# A nanobody interface with catechol 2,3-dioxygenase

The target is catechol 2,3-dioxygenase from Actinomycetes.

Target sequence: MKLHHVQISMPAGAEDEARRFYGDALGLREVQKPPSLVGRGGCWFRAYDGDVIVAEIHLGVDSPFRPANKAHPGLVCESLDELEAVAERIERGTYEVSWAERDTFEGYARFHARDGFGNRIEVMTPTE

Starting nanobody, numbered sequentially rather than by an antibody scheme: EVQLVESGGGLVQAGGSLRLSCVASGIDISGDLMAWYRQPPGNERDWVATINKGGQRYADSVKGRFTVSRDNAKNTLYLQMNSLEPEDTATYYCWDAESQIWGQGTLVTVSS

In silico complex, binder last:
């Protein structure tokens, strides 16, 4: 089996803020929700390798909203140069980036970021 | 012991202003992602504003009227609320992402 998507909670009515982080800062592409699900609010994002979908994140409205304490998706990029470029774009979007755990996962370099709601995202690349 | 304590709630007339404080003890909140939430009577807790190192974010319903800020020397988070409306009536909670703690809340009542 393969991972299809990860759902992350968001507050009602905050889709534009979600787009600023997951679209503009993180660099995922927003896709339209199926017509049957549009009425629930939220927004969906994909990462691609060429024409292939390689990751999908669903921001779903949750009421009451609370960001998860530990749960977060981890995304893999192809190189240290790309990892650093993504981190810089997130920082330019005025979001927090933490390198505190850069070297604590053997075989990878990584950073953690938080979206505008306090949800954590991990981005990483293999180092050997 | 780690605590967040909100204060500054009360009764205010529509169009008025109020400033909420959230004093942290047992942790240093400098640079932390922190947020304000509110729970209207009979409704669920809702996001109001977030502050981090890079700036502030606001729910659409409060944008332009509310300002979140922080005084690192006093270890205190603030919410300045202007142009208050009856729909802003709620218990307001502060939250710190690093410690994952909530305050006890402070009640704001906006009368017409």
């Amino acid at each position: 089996m393969k991972l299809h998507h990860v759902q992350i909670s968001m507050p009602a009515g905050a889709e534009d803020e979600a787009r600023r982080f997951y679209g503009d800062a993180l660099g995922l592409r927003e896709v339209q929700k199926p017509p049957s699900l549009v009425g629930r609010g939220g927004c969906w994002f994909r990462a691609y390798d060429g024409d292939v979908i390689v990751a999908e994140i669903h921001l779903g409205v949750d009421s009451p909203f609370r960001p998860a304490n530990k749960a977060h998706p981890g995304l893999v990029c192809e190189s240290l140069d790309e990892l650093e470029a993504v981190a810089e774009r997130i920082e330019r979007g005025t979001y927090e980036v933490s390198w505190a755990e850069r070297d604590t996962f053997e075989g990878y370099a990584r950073f953690h970021a938080r979206d505008g709601f306090g949800n954590r995202i991990e981005v990483m690349t293999p180092t050997e | 012991e780690v605590q967040l304590v909100e204060s500054g709630g009360g009764l205010v007339q529509a169009g008025g202003s109020l400033r909420l404080s959230c004093v942290a003890s047992g942790i240093d909140i400098s640079g932390d992602l922190m947020a304000w939430y509110r729970q209207p009577p009979g409704n669920e807790r809702d996001w109001v504003a977030t502050i981090n190192k890079g700036g502030q974010r606001y729910a659409d319903s409060v944008k332009g009227r509310f300002t979140v800020s922080r005084d690192n020397a006093k270890n205190t988070l603030y919410l300045q609320m202007n142009s208050l409306e009856p729909e802003d009536t709620a218990t307001y909670y502060c939250w710190d992402a690093e410690s994952q703690i909530w305050g006890q809340g402070t009640l704001v009542t906006v009368s017409s």

Every structure and every effect on binding described here is predicted by computation, not measured.

## CDR1 and its neighboring loops

The first variant combines p.Gly31His in CDR1 with p.Arg57Tyr in CDR2. Gly31 grazes target Glu96, while Arg57 forms a salt bridge with target Glu17, packs against Tyr95, and hydrogen-bonds to Thr94 and the Gly93 backbone. The pair comes out behind in the prediction, with no reliable docked structure. Losing arginine's polar contacts or adding bulk at 31 could be responsible. The starting sequence remains the working design.

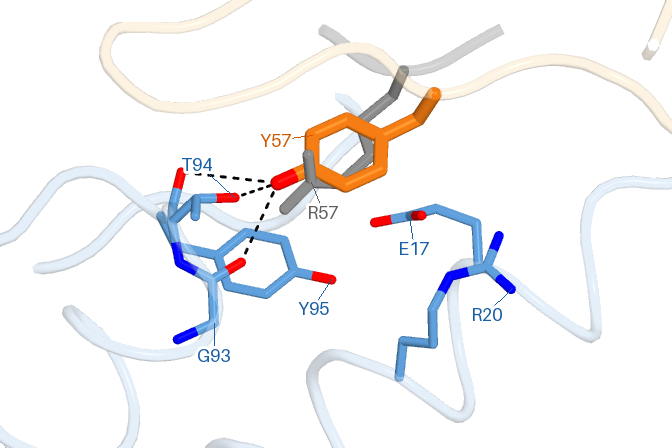
The p.Arg57Tyr site near target Glu17, Thr94 and Tyr95, with the old side chain gray, the new one orange and target residues blue. Here and below, any dashes link polar atoms that lie close in one sampled model; the text counts only contacts that most of the models share.

Next, p.Leu33Phe changes a CDR1 leucine that rests on target Arg114 and Gly118. It is predicted to boost binding and joins the working design. Phe33 keeps those contacts and reaches target Phe117, whose backbone gains a hydrogen bond from binder Tyr37, although binder Arg57 stops packing on Glu17. A flat ring probably covers this glycine-rich turn better than a branched chain does.

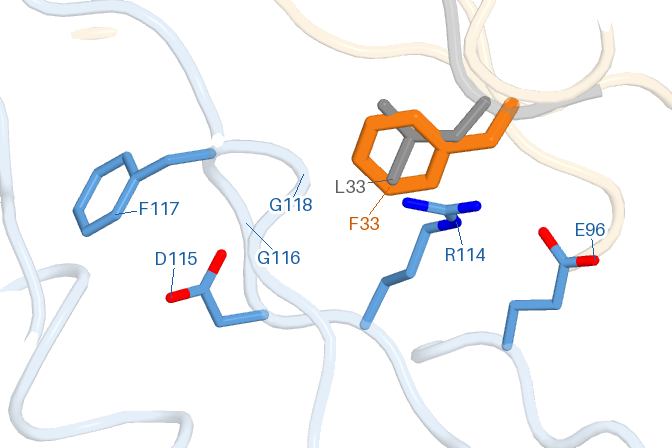
The p.Leu33Phe substitution beside target Arg114, Phe117 and Gly118.

In CDR3, p.Ala97Trp replaces a small residue lying against target Arg114. The variant comes out far behind in the prediction and is dropped. No convincing complex emerges, perhaps because an indole is hard to accommodate where a methyl group sat.

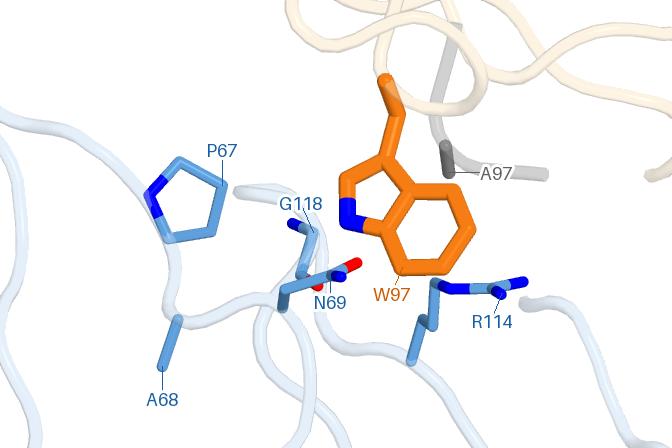
The p.Ala97Trp substitution near target Pro67, Asn69 and Arg114.

The following variant pairs p.Phe33Trp with p.Gly55Asp. Phe33 covers target Arg114, Phe117 and Gly118, and Gly55 in CDR2 brushes Thr94. Together they are predicted to diminish binding sharply, and the binder's placement becomes uncertain. The larger ring may not fit, or the CDR2 turn may need its glycine.

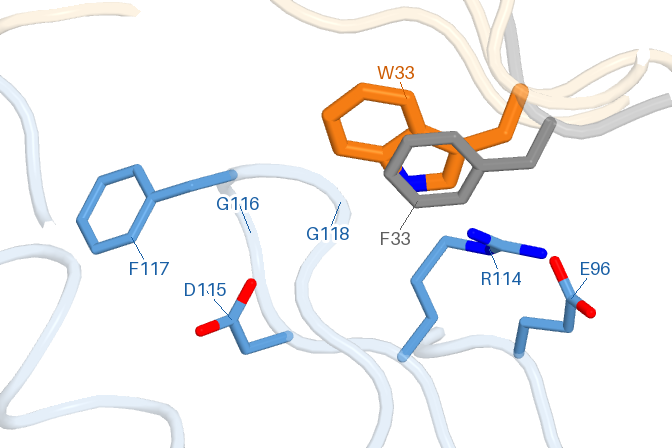
The p.Phe33Trp substitution beside target Arg114, Phe117 and Gly118.

Within CDR2, p.Gly54His accompanies p.Arg57Glu. Gly54 makes only glancing contact with target Thr94, while Arg57 pairs with Glu17, sits near the like-charged Arg20 and engages Gly93 through Tyr95. This variant falls far behind in the prediction and has no dependable binding mode. Glutamate facing target Glu17 would plausibly be repelled, though the histidine may contribute too.

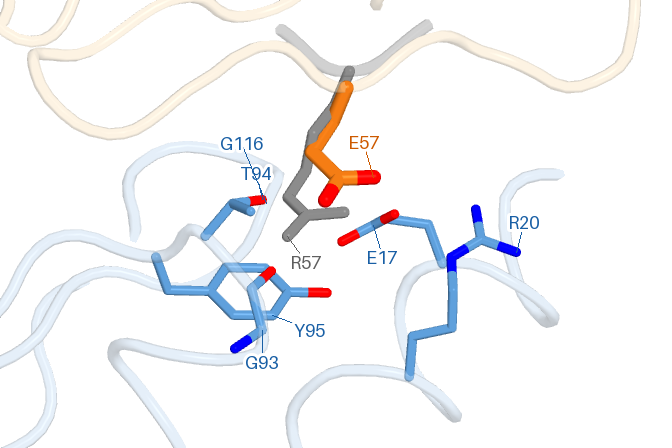
The p.Arg57Glu substitution near target Glu17, Arg20 and Tyr95.

Back in CDR1, p.Phe33Val removes the ring from target Arg114, Phe117 and Gly118. Predicted binding drops steeply, so Phe33 stays. The complex cannot be modelled with confidence, and valine is probably too short to span this patch.

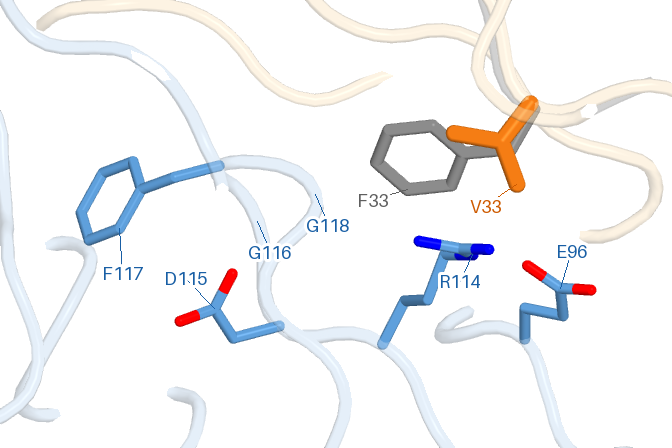
The p.Phe33Val substitution beside target Arg114, Phe117 and Gly118.

## The CDR2 turn

On its own, p.Gly54Arg puts a long, charged side chain where glycine skims target Thr94. It comes out far ahead in the prediction and enters the working design. Arg54 lies against target Glu91, Thr94 and Glu96, while binder Asn52 gains a hydrogen bond to the Thr94 backbone and packs on Glu96. The arginine likely fills unused space, and its charge should suit the acidic surroundings.

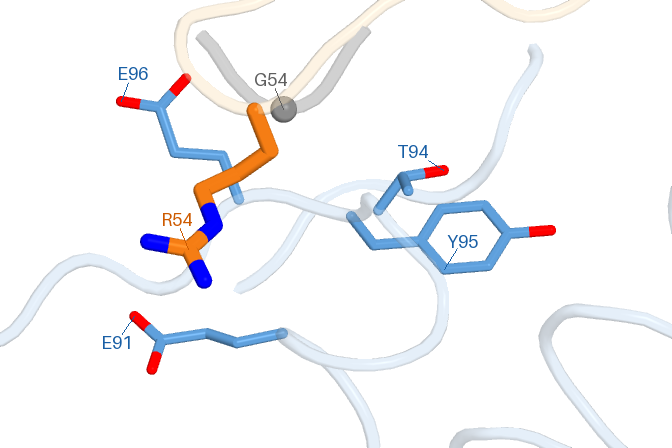
The p.Gly54Arg substitution near target Glu91, Thr94 and Glu96.

Next door, p.Gly55Ala adds a methyl group to a residue that now has no consistent target contact. It is predicted to diminish binding and is set aside. Ala55 just reaches target Thr94, and binder Arg54 gains a salt bridge with Glu91, but binder Tyr37 and Trp47 lose their hydrogen bonds to the backbones of target Phe117 and Gly116. A small change in the turn may shift how the whole binder sits.

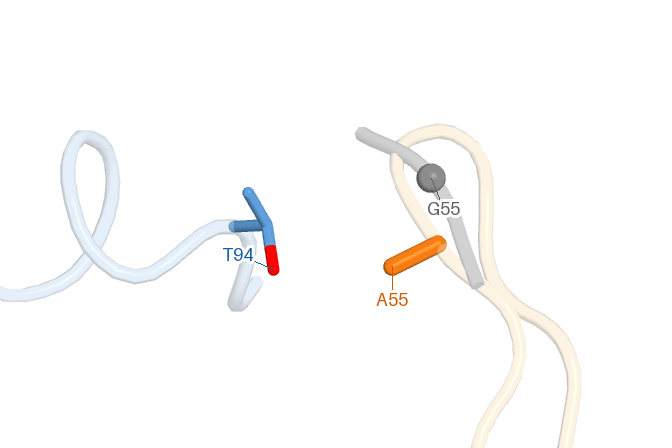
The p.Gly55Ala substitution beside target Thr94.

## CDR3 and the central contacts

With Arg54 in place, p.Ala97Trp is tried again at the alanine touching target Arg114. The prediction puts it far behind the working design. No trustworthy complex forms, suggesting that the new CDR2 contacts cannot offset the added bulk.

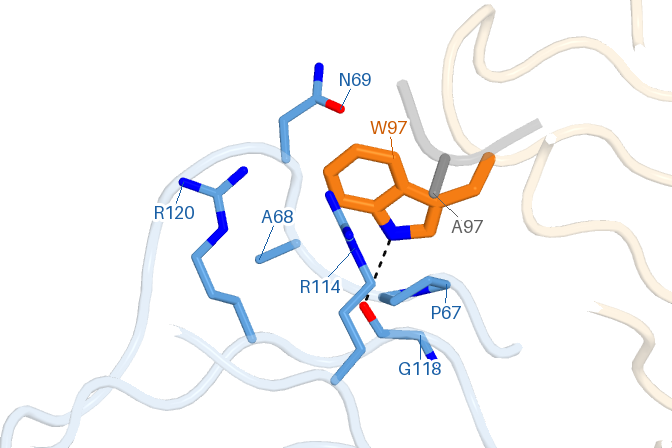
The p.Ala97Trp substitution near target Pro67, Arg114 and Arg120.

Nearby, p.Trp95Phe shrinks a CDR3 ring that contacts target Pro67 and Gly118. This variant comes out ahead in the prediction and becomes the working design. Phe95 retains only Pro67, yet binder Phe33 now reaches target Gly116, Tyr37 reaches Pro11, and Glu44 reaches Ala12. The smaller ring may let the surrounding surface settle closer.

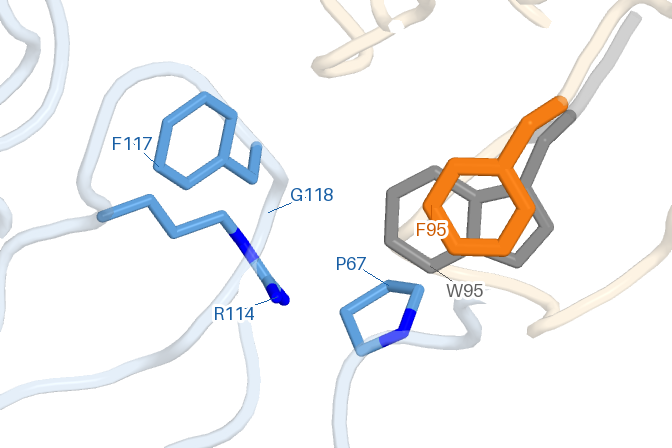
The p.Trp95Phe substitution near target Pro67 and Gly118.

Alongside Phe95, p.Ala97Trp once more replaces the alanine against target Arg114. It is predicted to diminish binding greatly, and Ala97 is kept. This time a complex is modelled, with Trp97 touching target Pro67, Asn69, Arg114 and Gly118 and hydrogen-bonding to the Gly118 backbone. However, binder Tyr37 and Trp47 lose their hydrogen bonds to the target backbone, and Glu44 leaves Ala12. The indole appears to win local contacts by prying the framework away.

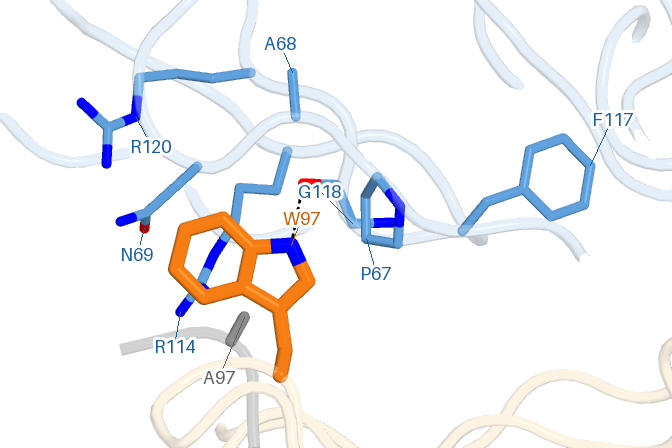
The p.Ala97Trp substitution among target Pro67, Asn69, Arg114 and Gly118.

The p.Gly55Ala substitution is also revisited, with the glycine now lightly touching target Thr94. It lands far behind in the prediction. Ala55 packs on Thr94 and binder Arg57 hydrogen-bonds to that residue, but binder Tyr37 loses both its Pro11 contact and its bond to the Phe117 backbone, and Glu44 loses Ala12. That bond disappears in both alanine variants, which suggests Gly55 helps preserve the framework's position.

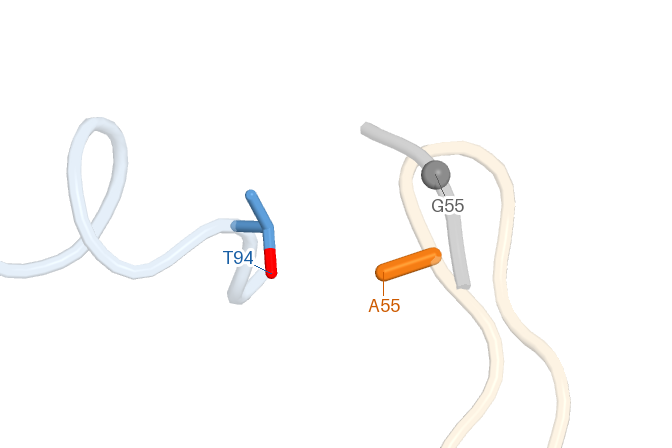
The p.Gly55Ala substitution next to target Thr94.

Another variant combines p.Phe33Tyr and p.Phe95Leu. Phe33 spans target Arg114 and Gly116 through Gly118, and Phe95 rests on Pro67. The prediction places the pair far behind, with no credible docking. A hydroxyl buried at 33 or the missing ring at 95 could each explain this.

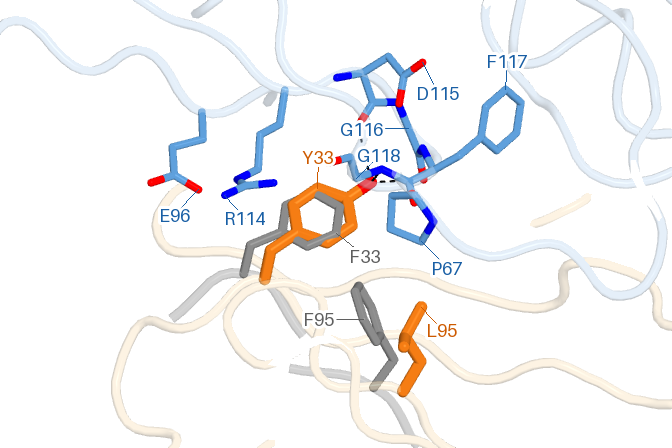
The p.Phe33Tyr and p.Phe95Leu substitutions near target Pro67, Arg114 and Phe117.

The reversion p.Phe33Leu, on that same target turn, comes with p.Lys53His, at a CDR2 lysine lying against target Glu96. These are predicted to diminish binding markedly, and the complex is left unresolved. Leucine's earlier showing suggests some cost at 33, but the starting design docks with it, so losing the lysine may matter too.

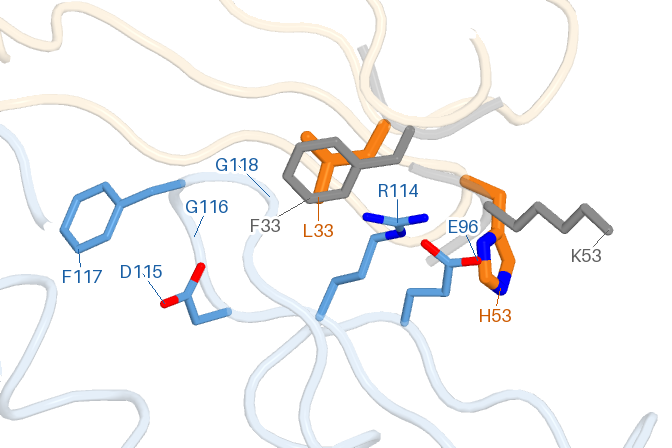
The p.Phe33Leu and p.Lys53His substitutions near target Glu96, Arg114 and Phe117.

With p.Phe33Asn, a small amide replaces the ring covering target Arg114 and Gly116 through Gly118. The variant comes out far behind in the prediction, and the working design stands. Asn33 touches only Arg114, while binder Tyr37 loses target Pro11 and Arg54 loses target Tyr95. Broad nonpolar coverage seems to be what this position supplies.

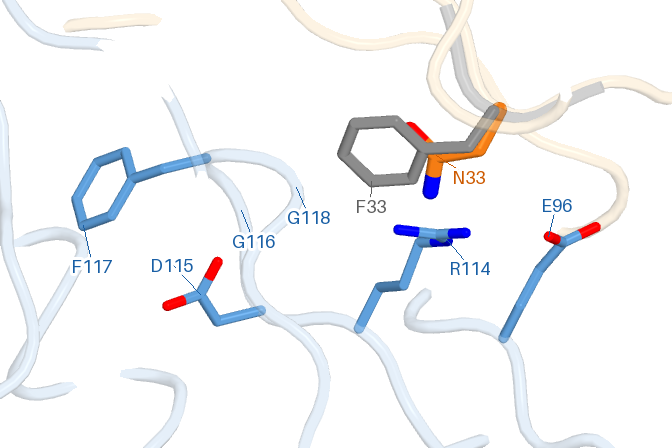
The p.Phe33Asn substitution beside target Arg114, Gly116 and Phe117.

Farther along CDR3, p.Gln100Ile changes a glutamine resting on target Asn69. Predicted binding falls substantially, so Gln100 remains. Ile100 still touches Asn69, while binder Glu44 loses target Ala12 and Arg54 loses target Tyr95. These modest changes do not explain the size of the drop, though a flexible amide may suit asparagine better than a branched hydrocarbon does.

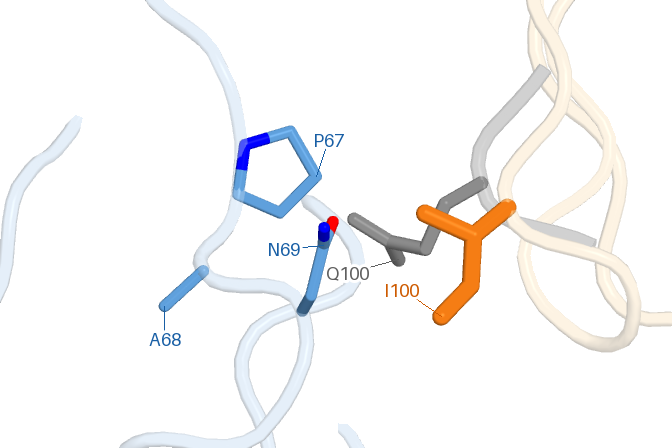
The p.Gln100Ile substitution near target Pro67, Ala68 and Asn69.

## CDR2 and the target surface around Thr94

Here p.Arg54Tyr is paired with p.Ala97Glu. Arg54 lies along target Glu91, Thr94 and Tyr95, and Ala97 touches Arg114. The variant comes out behind in the prediction and is not retained. The binder docks differently, with Tyr54 on target Glu91 and Arg92. Glu97 hydrogen-bonds to target Ser98 and sits against the like-charged Glu96 instead of pairing with Arg114. Either substitution could drive this rearrangement.

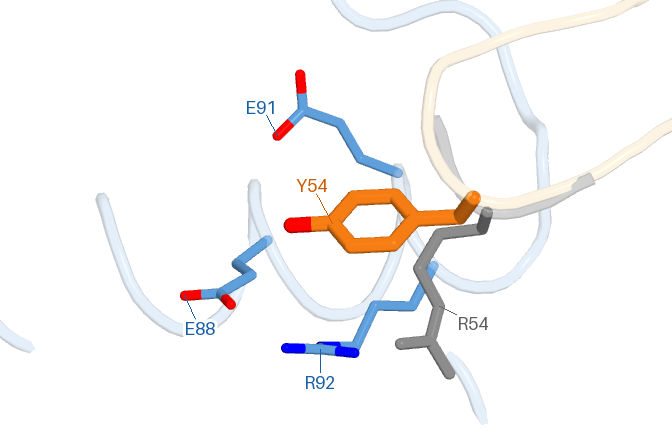
The p.Arg54Tyr substitution near target Glu88, Glu91 and Arg92, with the old binder overlaid on the new pose.

The pair p.Arg54Ser and p.Arg57Ile replaces both CDR2 arginines. Arg54 contacts target Glu91, Thr94 and Tyr95, while Arg57 bridges to Glu17, hydrogen-bonds to Tyr95 and the Gly93 backbone, and lies near Arg20. The combination is predicted to boost binding and becomes the working design. Ser54 touches target Thr94 and hydrogen-bonds to the Tyr95 backbone, and Ile57 packs on both residues, although binder Lys53 leaves Glu96. Compact packing and relief of repulsion from Arg20 may outweigh the lost salt bridge, but neither substitution can be credited alone.

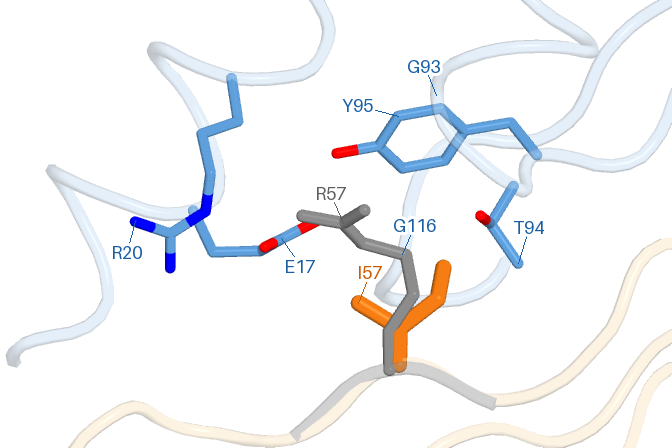
The p.Arg57Ile substitution near target Glu17, Arg20, Thr94 and Tyr95.

## What the predictions favor at this interface

The best design carries p.Leu33Phe, p.Gly54Ser, p.Arg57Ile and p.Trp95Phe. It comes out far ahead of the starting sequence in the prediction, with a confidently modelled interface.

Final sequence: EVQLVESGGGLVQAGGSLRLSCVASGIDISGDFMAWYRQPPGNERDWVATINKSGQIYADSVKGRFTVSRDNAKNTLYLQMNSLEPEDTATYYCFDAESQIWGQGTLVTVSS

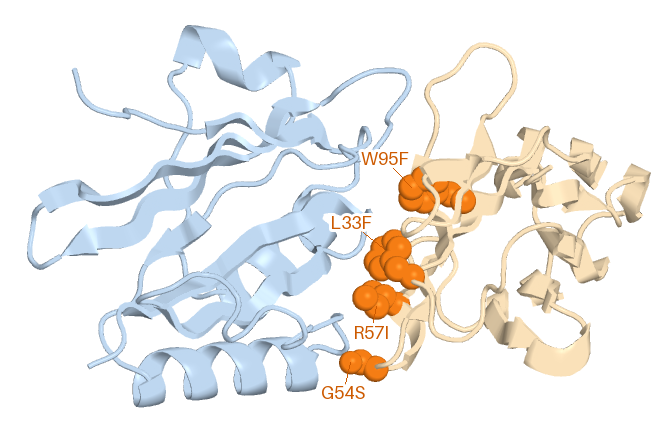
The whole final complex, with the target pale blue, the binder pale orange and side chains that differ from the start shown as orange spheres.

At the center, the predictions favor phenylalanine at binder position 33, covering target Arg114 and the Gly116 to Gly118 turn. Leucine, valine and asparagine all fare worse, as do tyrosine and tryptophan, though those two appear only in paired variants. Binder Tyr37, Trp47 and Thr50 hydrogen-bond to that turn's backbone, and added contacts elsewhere do not appear to repay disturbing them.

In CDR3, the favored residues are phenylalanine at 95 against target Pro67, a small alanine at 97 beside Arg114, and glutamine at 100 by Asn69. In CDR2, the predictions favor engaging target Thr94 and Tyr95, best achieved here by serine at 54 together with isoleucine at 57, with Asn52 bonding to the Thr94 backbone. Arginine at 54 also improves on glycine, but neither positive charge in this pair is essential.

The changes to avoid, by these predictions, are shrinking or enlarging the ring at 33, replacing Gly55, putting tryptophan at 97 and putting isoleucine at 100.